# Tuning a minibinder against a PIN domain protein

The starting design is a 90-residue minibinder that rests its second and third helices, and the loop between them, against a PIN domain-containing protein from Verrucomicrobiota.

Target sequence: MRLLDSNVVIYATQPSNAWLRGDMLSQPFAISQATRVEVLGWHRITPEDLRDLETFLEAGILLSITDAIADRAMRLRQEKKMSLGDAFIAATALEFDCELVTRNTDDYKHIAGLRLLNPFDQMPAALS

Starting binder: MSEEEKIKIAKKLLKKLKKEFEKAKKKFKKGELSFEEIFKILEKLRKKLGKIVEEYNIPEIDKEVQKRVKELHKFYMEVKKEEREEKKKQ

Folding the sequences together gives this model.
Amino acid sequence: MRLLDSNVVIYATQPSNAWLRGDMLSQPFAISQATRVEVLGWHRITPEDLRDLETFLEAGILLSITDAIADRAMRLRQEKKMSLGDAFIAATALEFDCELVTRNTDDYKHIAGLRLLNPFDQMPAALS
Amino acid sequence: MSEEEKIKIAKKLLKKLKKEFEKAKKKFKKGELSFEEIFKILEKLRKKLGKIVEEYNIPEIDKEVQKRVKELHKFYMEVKKEEREEKKKQ
Repeated sequence: MRLLDSNVVIYATQPSNAWLRGDMLSQPFAISQATRVEVLGWHRITPEDLRDLETFLEAGILLSITDAIADRAMRLRQEKKMSLGDAFIAATALEFDCELVTRNTDDYKHIAGLRLLNPFDQMPAALS
Repeated sequence: MSEEEKIKIAKKLLKKLKKEFEKAKKKFKKGELSFEEIFKILEKLRKKLGKIVEEYNIPEIDKEVQKRVKELHKFYMEVKKEEREEKKKQ
């Protein structure tokens, strides 16, 4: 199962990224509660963006932050500087055995056992 | 092809996929489909819905597809729950 990071969710709702949105919708995907907070909790979010993001996220599976995920996120942050959001998303992917979908694979490459997918490596040539 | 022509074609395809979804639900509820068979149909329908978003890239169509994917996912989870409950009886 694919776990989407916050940036991939944002990119998928942009009009120019129908190829990404279509690919994400074509298979089951999950998001962390941390991602939901980060994406929907932005203080400058417009009503239109909120509606588009909520609609997209409702097509996916929402994964709760469990004690096990929080414990793992703490260990990840002890090993290397990570934002709270990145640590929760990586910990969620490990605990649920998800492939983490992110444009910033370099941010996660140090994490053993974490499978990474950059969907922009598969961008259709027709967009060029 | 004009955007109006694309919308007409995409709406016709969405209507066809909705009929396929409703038919699959009825067959499953009648016991004519196994759990594996209904999951395979739902996965195939979801893939077709995602392809419509990419192919047409029209906001009205995108929102309809996302609504359909949500409905399809809800039913998928209901079937998953039934499968788990059936395993508990054995």

On binder helix 2, R46 hydrogen-bonds to the target backbone at L25, Q27 and A59, while V53 and E54 lie against the target helix carrying W19, R21 and G22. On helix 3, D62 and K70 form salt bridges with target R21 and E58, and Q66 and V69 cover target L25. All structures and binding effects here, however plausible, are computed rather than measured.

Each round mutates the baseline, the best binder so far.

## Round 1: R46E

Q: Might R46E be expected to weaken binding?

A: Yes, poorer binding is expected. Glutamate still touches target S26 and Q27 but loses arginine's hydrogen bonds. Its negative charge may sit poorly beside the target's backbone carbonyls.

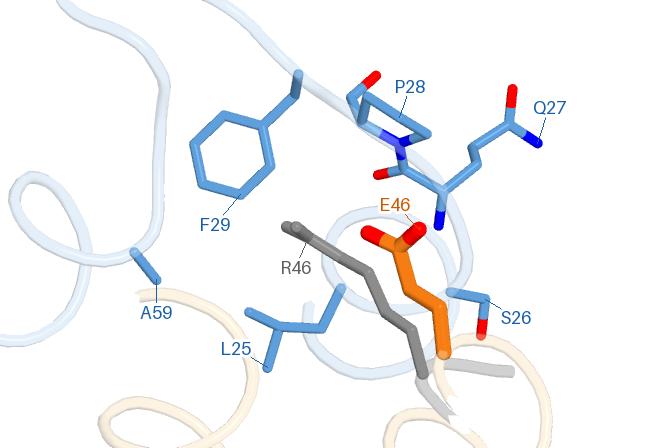
R46E near target L25, Q27 and A59, with the old side chain gray, the new one orange and target residues blue. In every panel, a dashed line is a polar contact in that particular model; the text counts only contacts that most of the models share.

## Round 2: D62G

Q: Is D62G predicted to outperform the baseline?

A: No, it underperforms badly. Glycine cannot form aspartate's salt bridge with target R21 and may loosen helix 3, but the model finds no reliable placement to confirm either explanation.

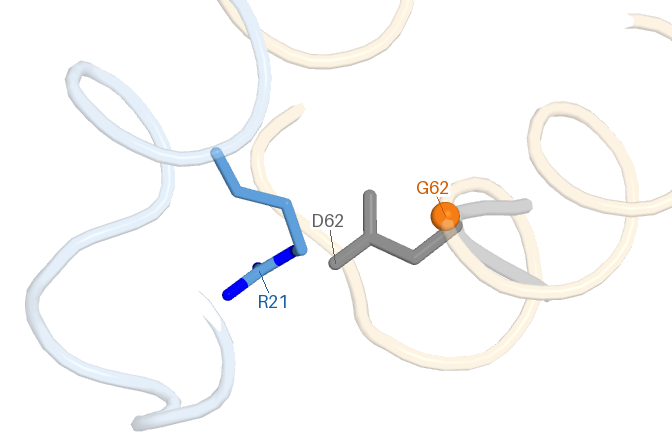
D62G overlaid on the earlier pose, beside target R21.

## Round 3: V53A and K70M

Q: Imagine the baseline with only V53A and K70M changed. How would its affinity compare?

A: Much lower affinity is predicted. Binder V53 originally touches target R21 and G22, and K70 pairs with target E58. Losing either bulk or charge could matter, but the mutations come together and the resulting pose is uncertain.

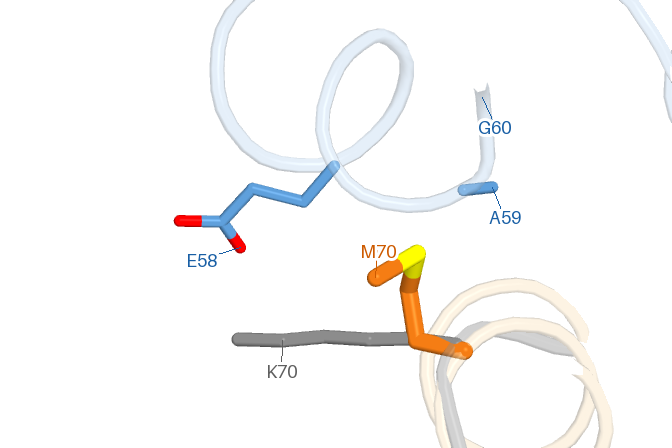
K70M overlaid on the earlier pose, near target E58.

## Round 4: E54D

Q: Does E54D improve predicted affinity?

A: No, it is about equal. The shorter acid still touches target W19, and small packing losses elsewhere seem tolerated. The baseline keeps E54.

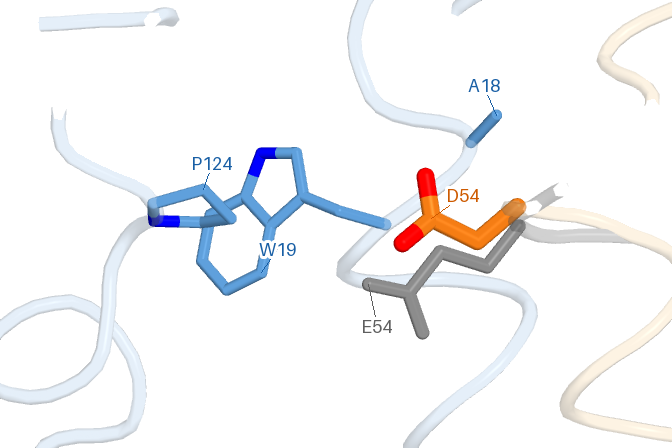
E54D beside target A18 and W19.

## Round 5: N57Q

Q: Would you expect N57Q to destabilise the complex?

A: No, predicted stability stays about the same. Either amide in this binder loop rests against target A18, so the extra length apparently adds little. N57 stays.

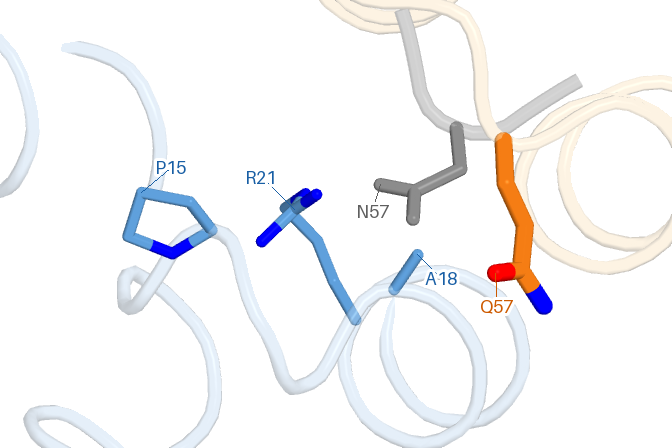
N57Q near target P15, A18 and R21.

## Round 6: E54Q

Q: Does E54Q loosen the binder's predicted hold?

A: No, the modelled hold becomes firmer. Glutamine keeps the contact with target W19, hydrogen-bonds to its backbone and reaches target G22. An amide can donate a hydrogen bond where glutamate cannot, which probably explains the gain. E54Q joins the baseline.

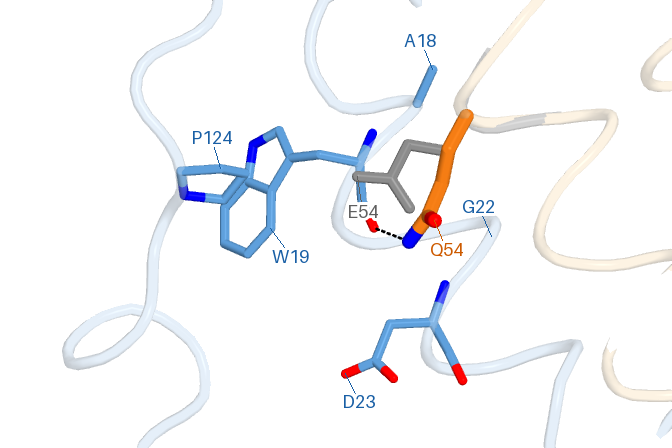
E54Q beside target W19 and G22.

## Round 7: G50Q

Q: Might the G50Q variant bind more poorly?

A: Yes, far poorer binding is expected. Glycine on helix 2 only grazes target G22 and S26. Glutamine presses against both and D23, and hydrogen-bonds to S26, but binder R46 loses its bonds to the target backbone at L25 and Q27. The added bulk may disturb a close fit between helices.

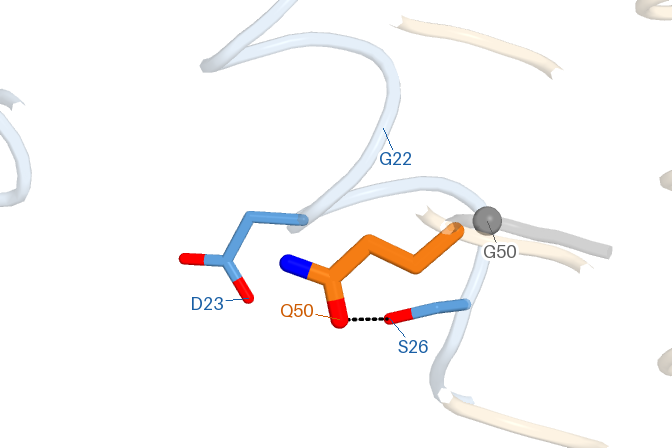
G50Q facing target G22, D23 and S26.

## Round 8: K63L

Q: Does K63L outperform the baseline in predicted binding?

A: No, they perform alike. In this baseline, lysine forms a salt bridge with target D52, while leucine merely brushes target R51 and T55. The bridge appears dispensable, though K63 stays.

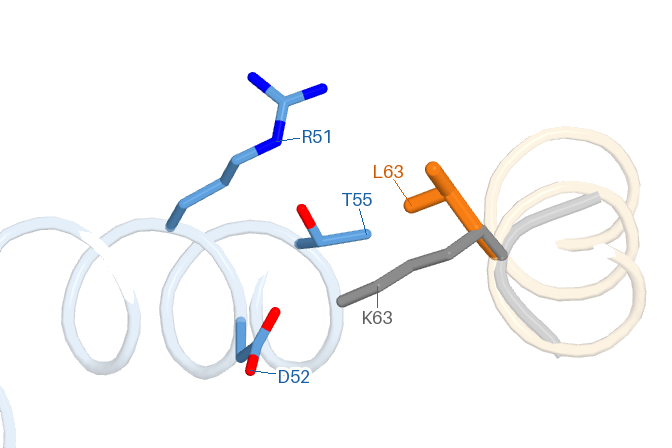
K63L near target R51, D52 and T55.

## Round 9: V65L

Q: Imagine changing only V65L. How would affinity compare?

A: It is predicted to be much lower. Valine on helix 3 hardly reaches target L25, and the variant has no dependable pose, so the contacts leave this loss unexplained.

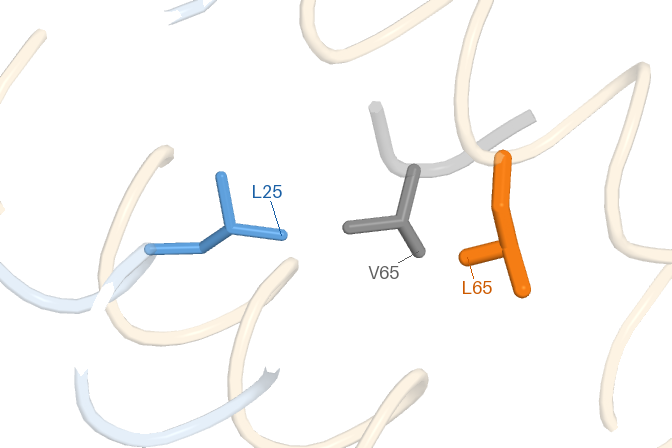
V65L beside target L25.

## Round 10: Q54N

Q: Does Q54N give better affinity than the baseline?

A: No, poorer affinity is predicted. Asparagine still touches target W19 but loses the bond to its backbone and the contact with target G22. The amide apparently needs glutamine's reach.

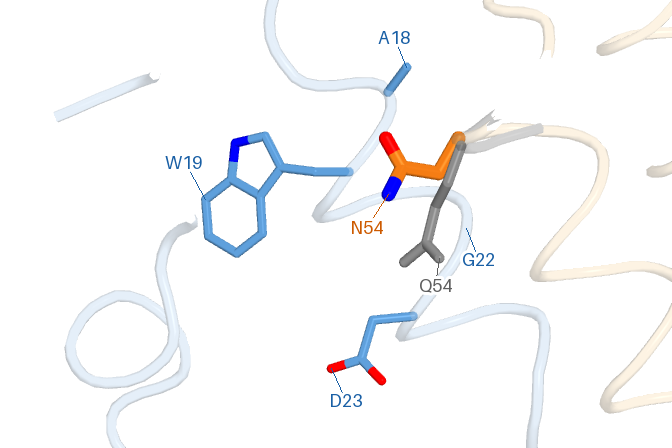
Q54N near target W19 and G22.

## Round 11: K47Q

Q: Would you expect K47Q to destabilise the complex?

A: No, computed stability is roughly unchanged. Both side chains only skim target S26, suggesting that this charge on helix 2 contributes little. K47 stays.

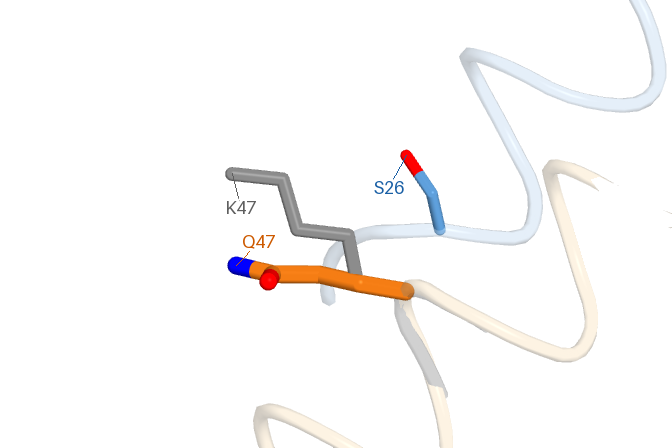
K47Q beside target S26.

## Round 12: Q66M

Q: Does Q66M reduce how well the binder holds on?

A: No, the predicted hold becomes far firmer. Glutamine touches target L25 and T55 and hydrogen-bonds to the backbone of F56. Methionine gives up that bond but nestles among target R21, L25, T55, F56 and A59. A flexible, nonpolar chain probably suits this largely hydrophobic patch better than an amide that must shed water.

Binder N57 also gains hydrogen bonds to target R21 and the P15 backbone, although binder V53 and V69 lose some packing. Q66M is carried forward.

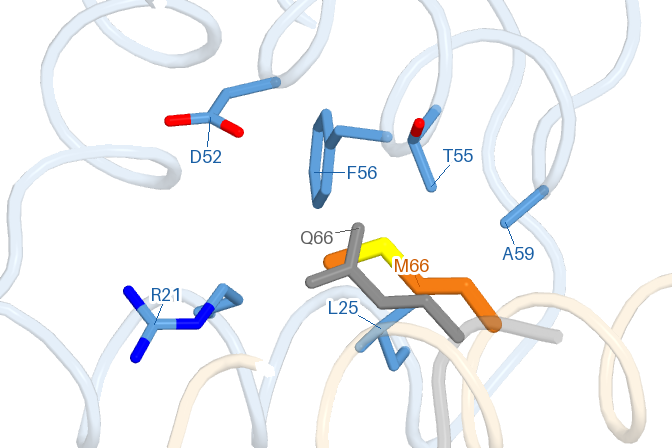
Q66M among target R21, L25, T55, F56 and A59.

## Round 13: R46K and D62G

Q: Might R46K with D62G bind more poorly?

A: Yes, far poorer binding is expected. The binder adopts a different pose, with K46 bonding to the target backbone at A59 rather than L25 and Q27, and the salt bridge to target R21 gone. D62G is damaging alone in round 2, so it may suffice here, while the share of R46K is unknown.

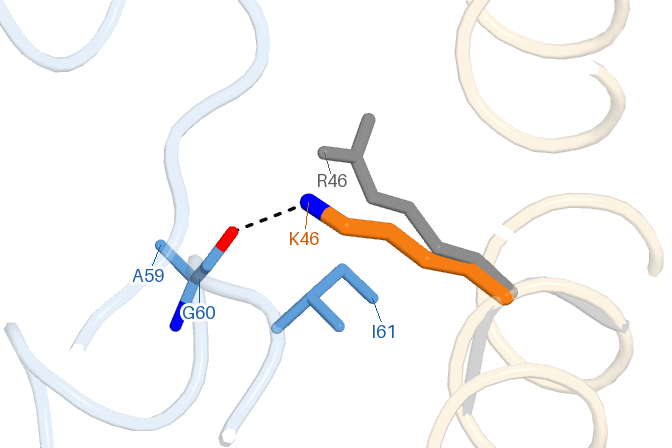
R46K near target A59, G60 and I61, with the old binder overlaid on the new pose.

## Round 14: H73N

Q: Is H73N predicted to outperform the baseline?

A: No, they perform alike. Asparagine trades histidine's contact with target I61 for a bond to the target backbone at A59. Binder V69, Y76 and M77 gain packing while R46 loses backbone bonds, and these changes may cancel. H73 stays.

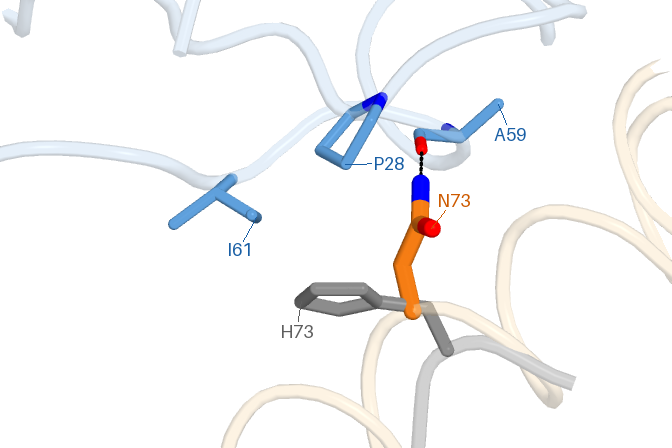
H73N near target P28, A59 and I61.

## Round 15: K63E

Q: Suppose the only difference is K63E. How would affinity compare?

A: Lower affinity is predicted. Lysine now only grazes target T55, whereas glutamate forms a salt bridge with target R51. Repulsion from nearby target D52, or the contact that binder M66 loses with target A59, may outweigh that gain.

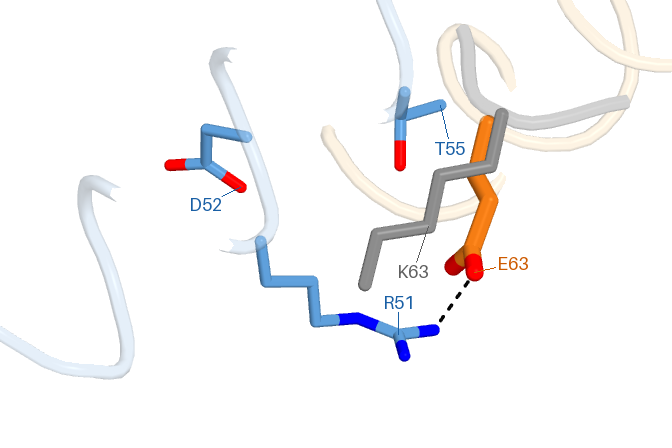
K63E beside target R51, D52 and T55.

## Round 16: N57I

Q: Does N57I improve predicted affinity?

A: No, it is far poorer. Isoleucine still touches target A18, but its side chain cannot hydrogen-bond to target P15 or R21. Binder M66 also loses contact with target R21 and A59, suggesting that the loop's bonds help seat helix 3.

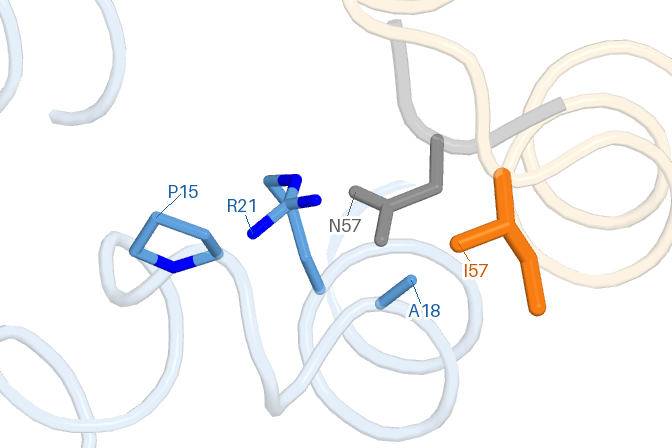
N57I near target P15, A18 and R21.

## Round 17: R46K and N57S

Q: Would you expect R46K with N57S to destabilise the complex?

A: Yes, a large destabilisation is predicted. Lysine lies against target L25, S26 and Q27 without arginine's backbone bonds. Serine scarcely reaches target P15, A18 and R21, losing asparagine's bonds. Either loss, or both, could be responsible.

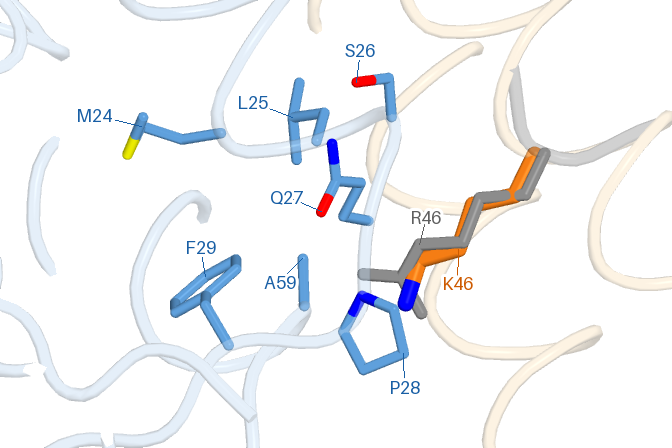
R46K beside target L25, S26 and Q27.

## Round 18: F39Y and R46F

Q: Do F39Y and R46F together loosen the binder's hold?

A: No, the predicted hold becomes firmer. F46 gives up arginine's backbone bonds but still covers target S26, Q27 and P28. Binder K47 gains a backbone-to-backbone bond with target S26, H73 bonds to the backbone of target F29, and V69 regains target L25.

Binder position 39 makes no lasting target contact before or after. That makes R46F the likelier contributor, perhaps by laying a flat ring against the target, but neither mutation is tested alone. Both join the baseline.

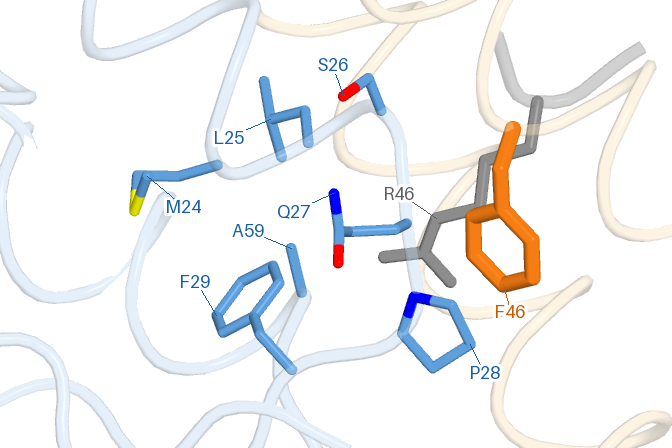
R46F beside target S26, Q27 and P28.

## Round 19: F46Y and V65I

Q: Might F46Y with V65I bind more poorly?

A: Yes, far poorer binding is expected. Tyrosine covers the same target residues as phenylalanine, while I65 loses valine's faint contact with target L25. Binder K70 gains a salt bridge with target E58, but M66 loses target A59, and H73 loses target P28 and F29. Helix 3 may shift, though neither mutation can be singled out.

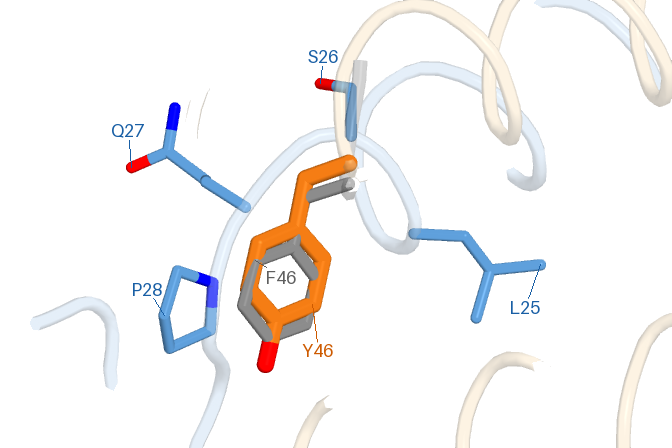
F46Y near target S26, Q27 and P28.

## The resulting design: F39Y, R46F, E54Q and Q66M

The best design comes from round 18 and is predicted to bind far better than the start, with a confidently modelled interface.

Final binder: MSEEEKIKIAKKLLKKLKKEFEKAKKKFKKGELSFEEIYKILEKLFKKLGKIVQEYNIPEIDKEVMKRVKELHKFYMEVKKEEREEKKKQ

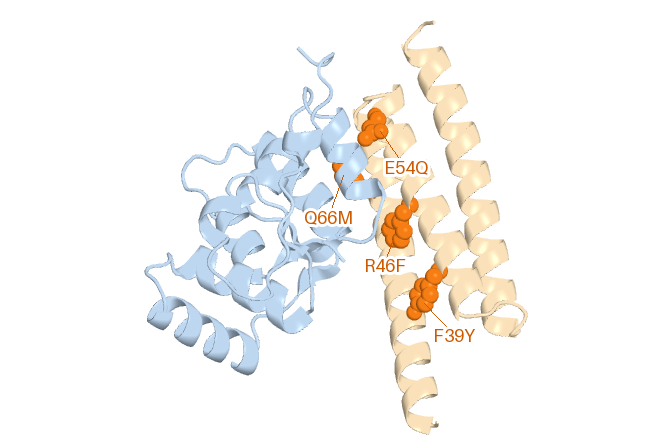
The final complex, with the target pale blue, the binder pale orange and the mutated side chains as orange spheres.

## What this target wants

The predictions favor a nonpolar centre with well-placed polar groups around it. On the binder, that means methionine at 66 against target L25, F56 and A59, and glutamine at 54, long enough to bond to the backbone of target W19. They also favor surrounding target R21 with binder N57 for hydrogen bonding, D62 for a salt bridge and V53 for packing. Phenylalanine at 46, tested only alongside Y39, covers target S26 to P28, with binder H73 engaging the neighbouring backbone.

The predictions disfavor acids at binder positions 46 and 63, glutamine's bulk at 50, isoleucine at 57 and glycine at 62. Valine is the safer choice at 65, since both variants replacing it fare badly. A new hydrogen bond or salt bridge is best judged together with whatever the rest of the interface gives up.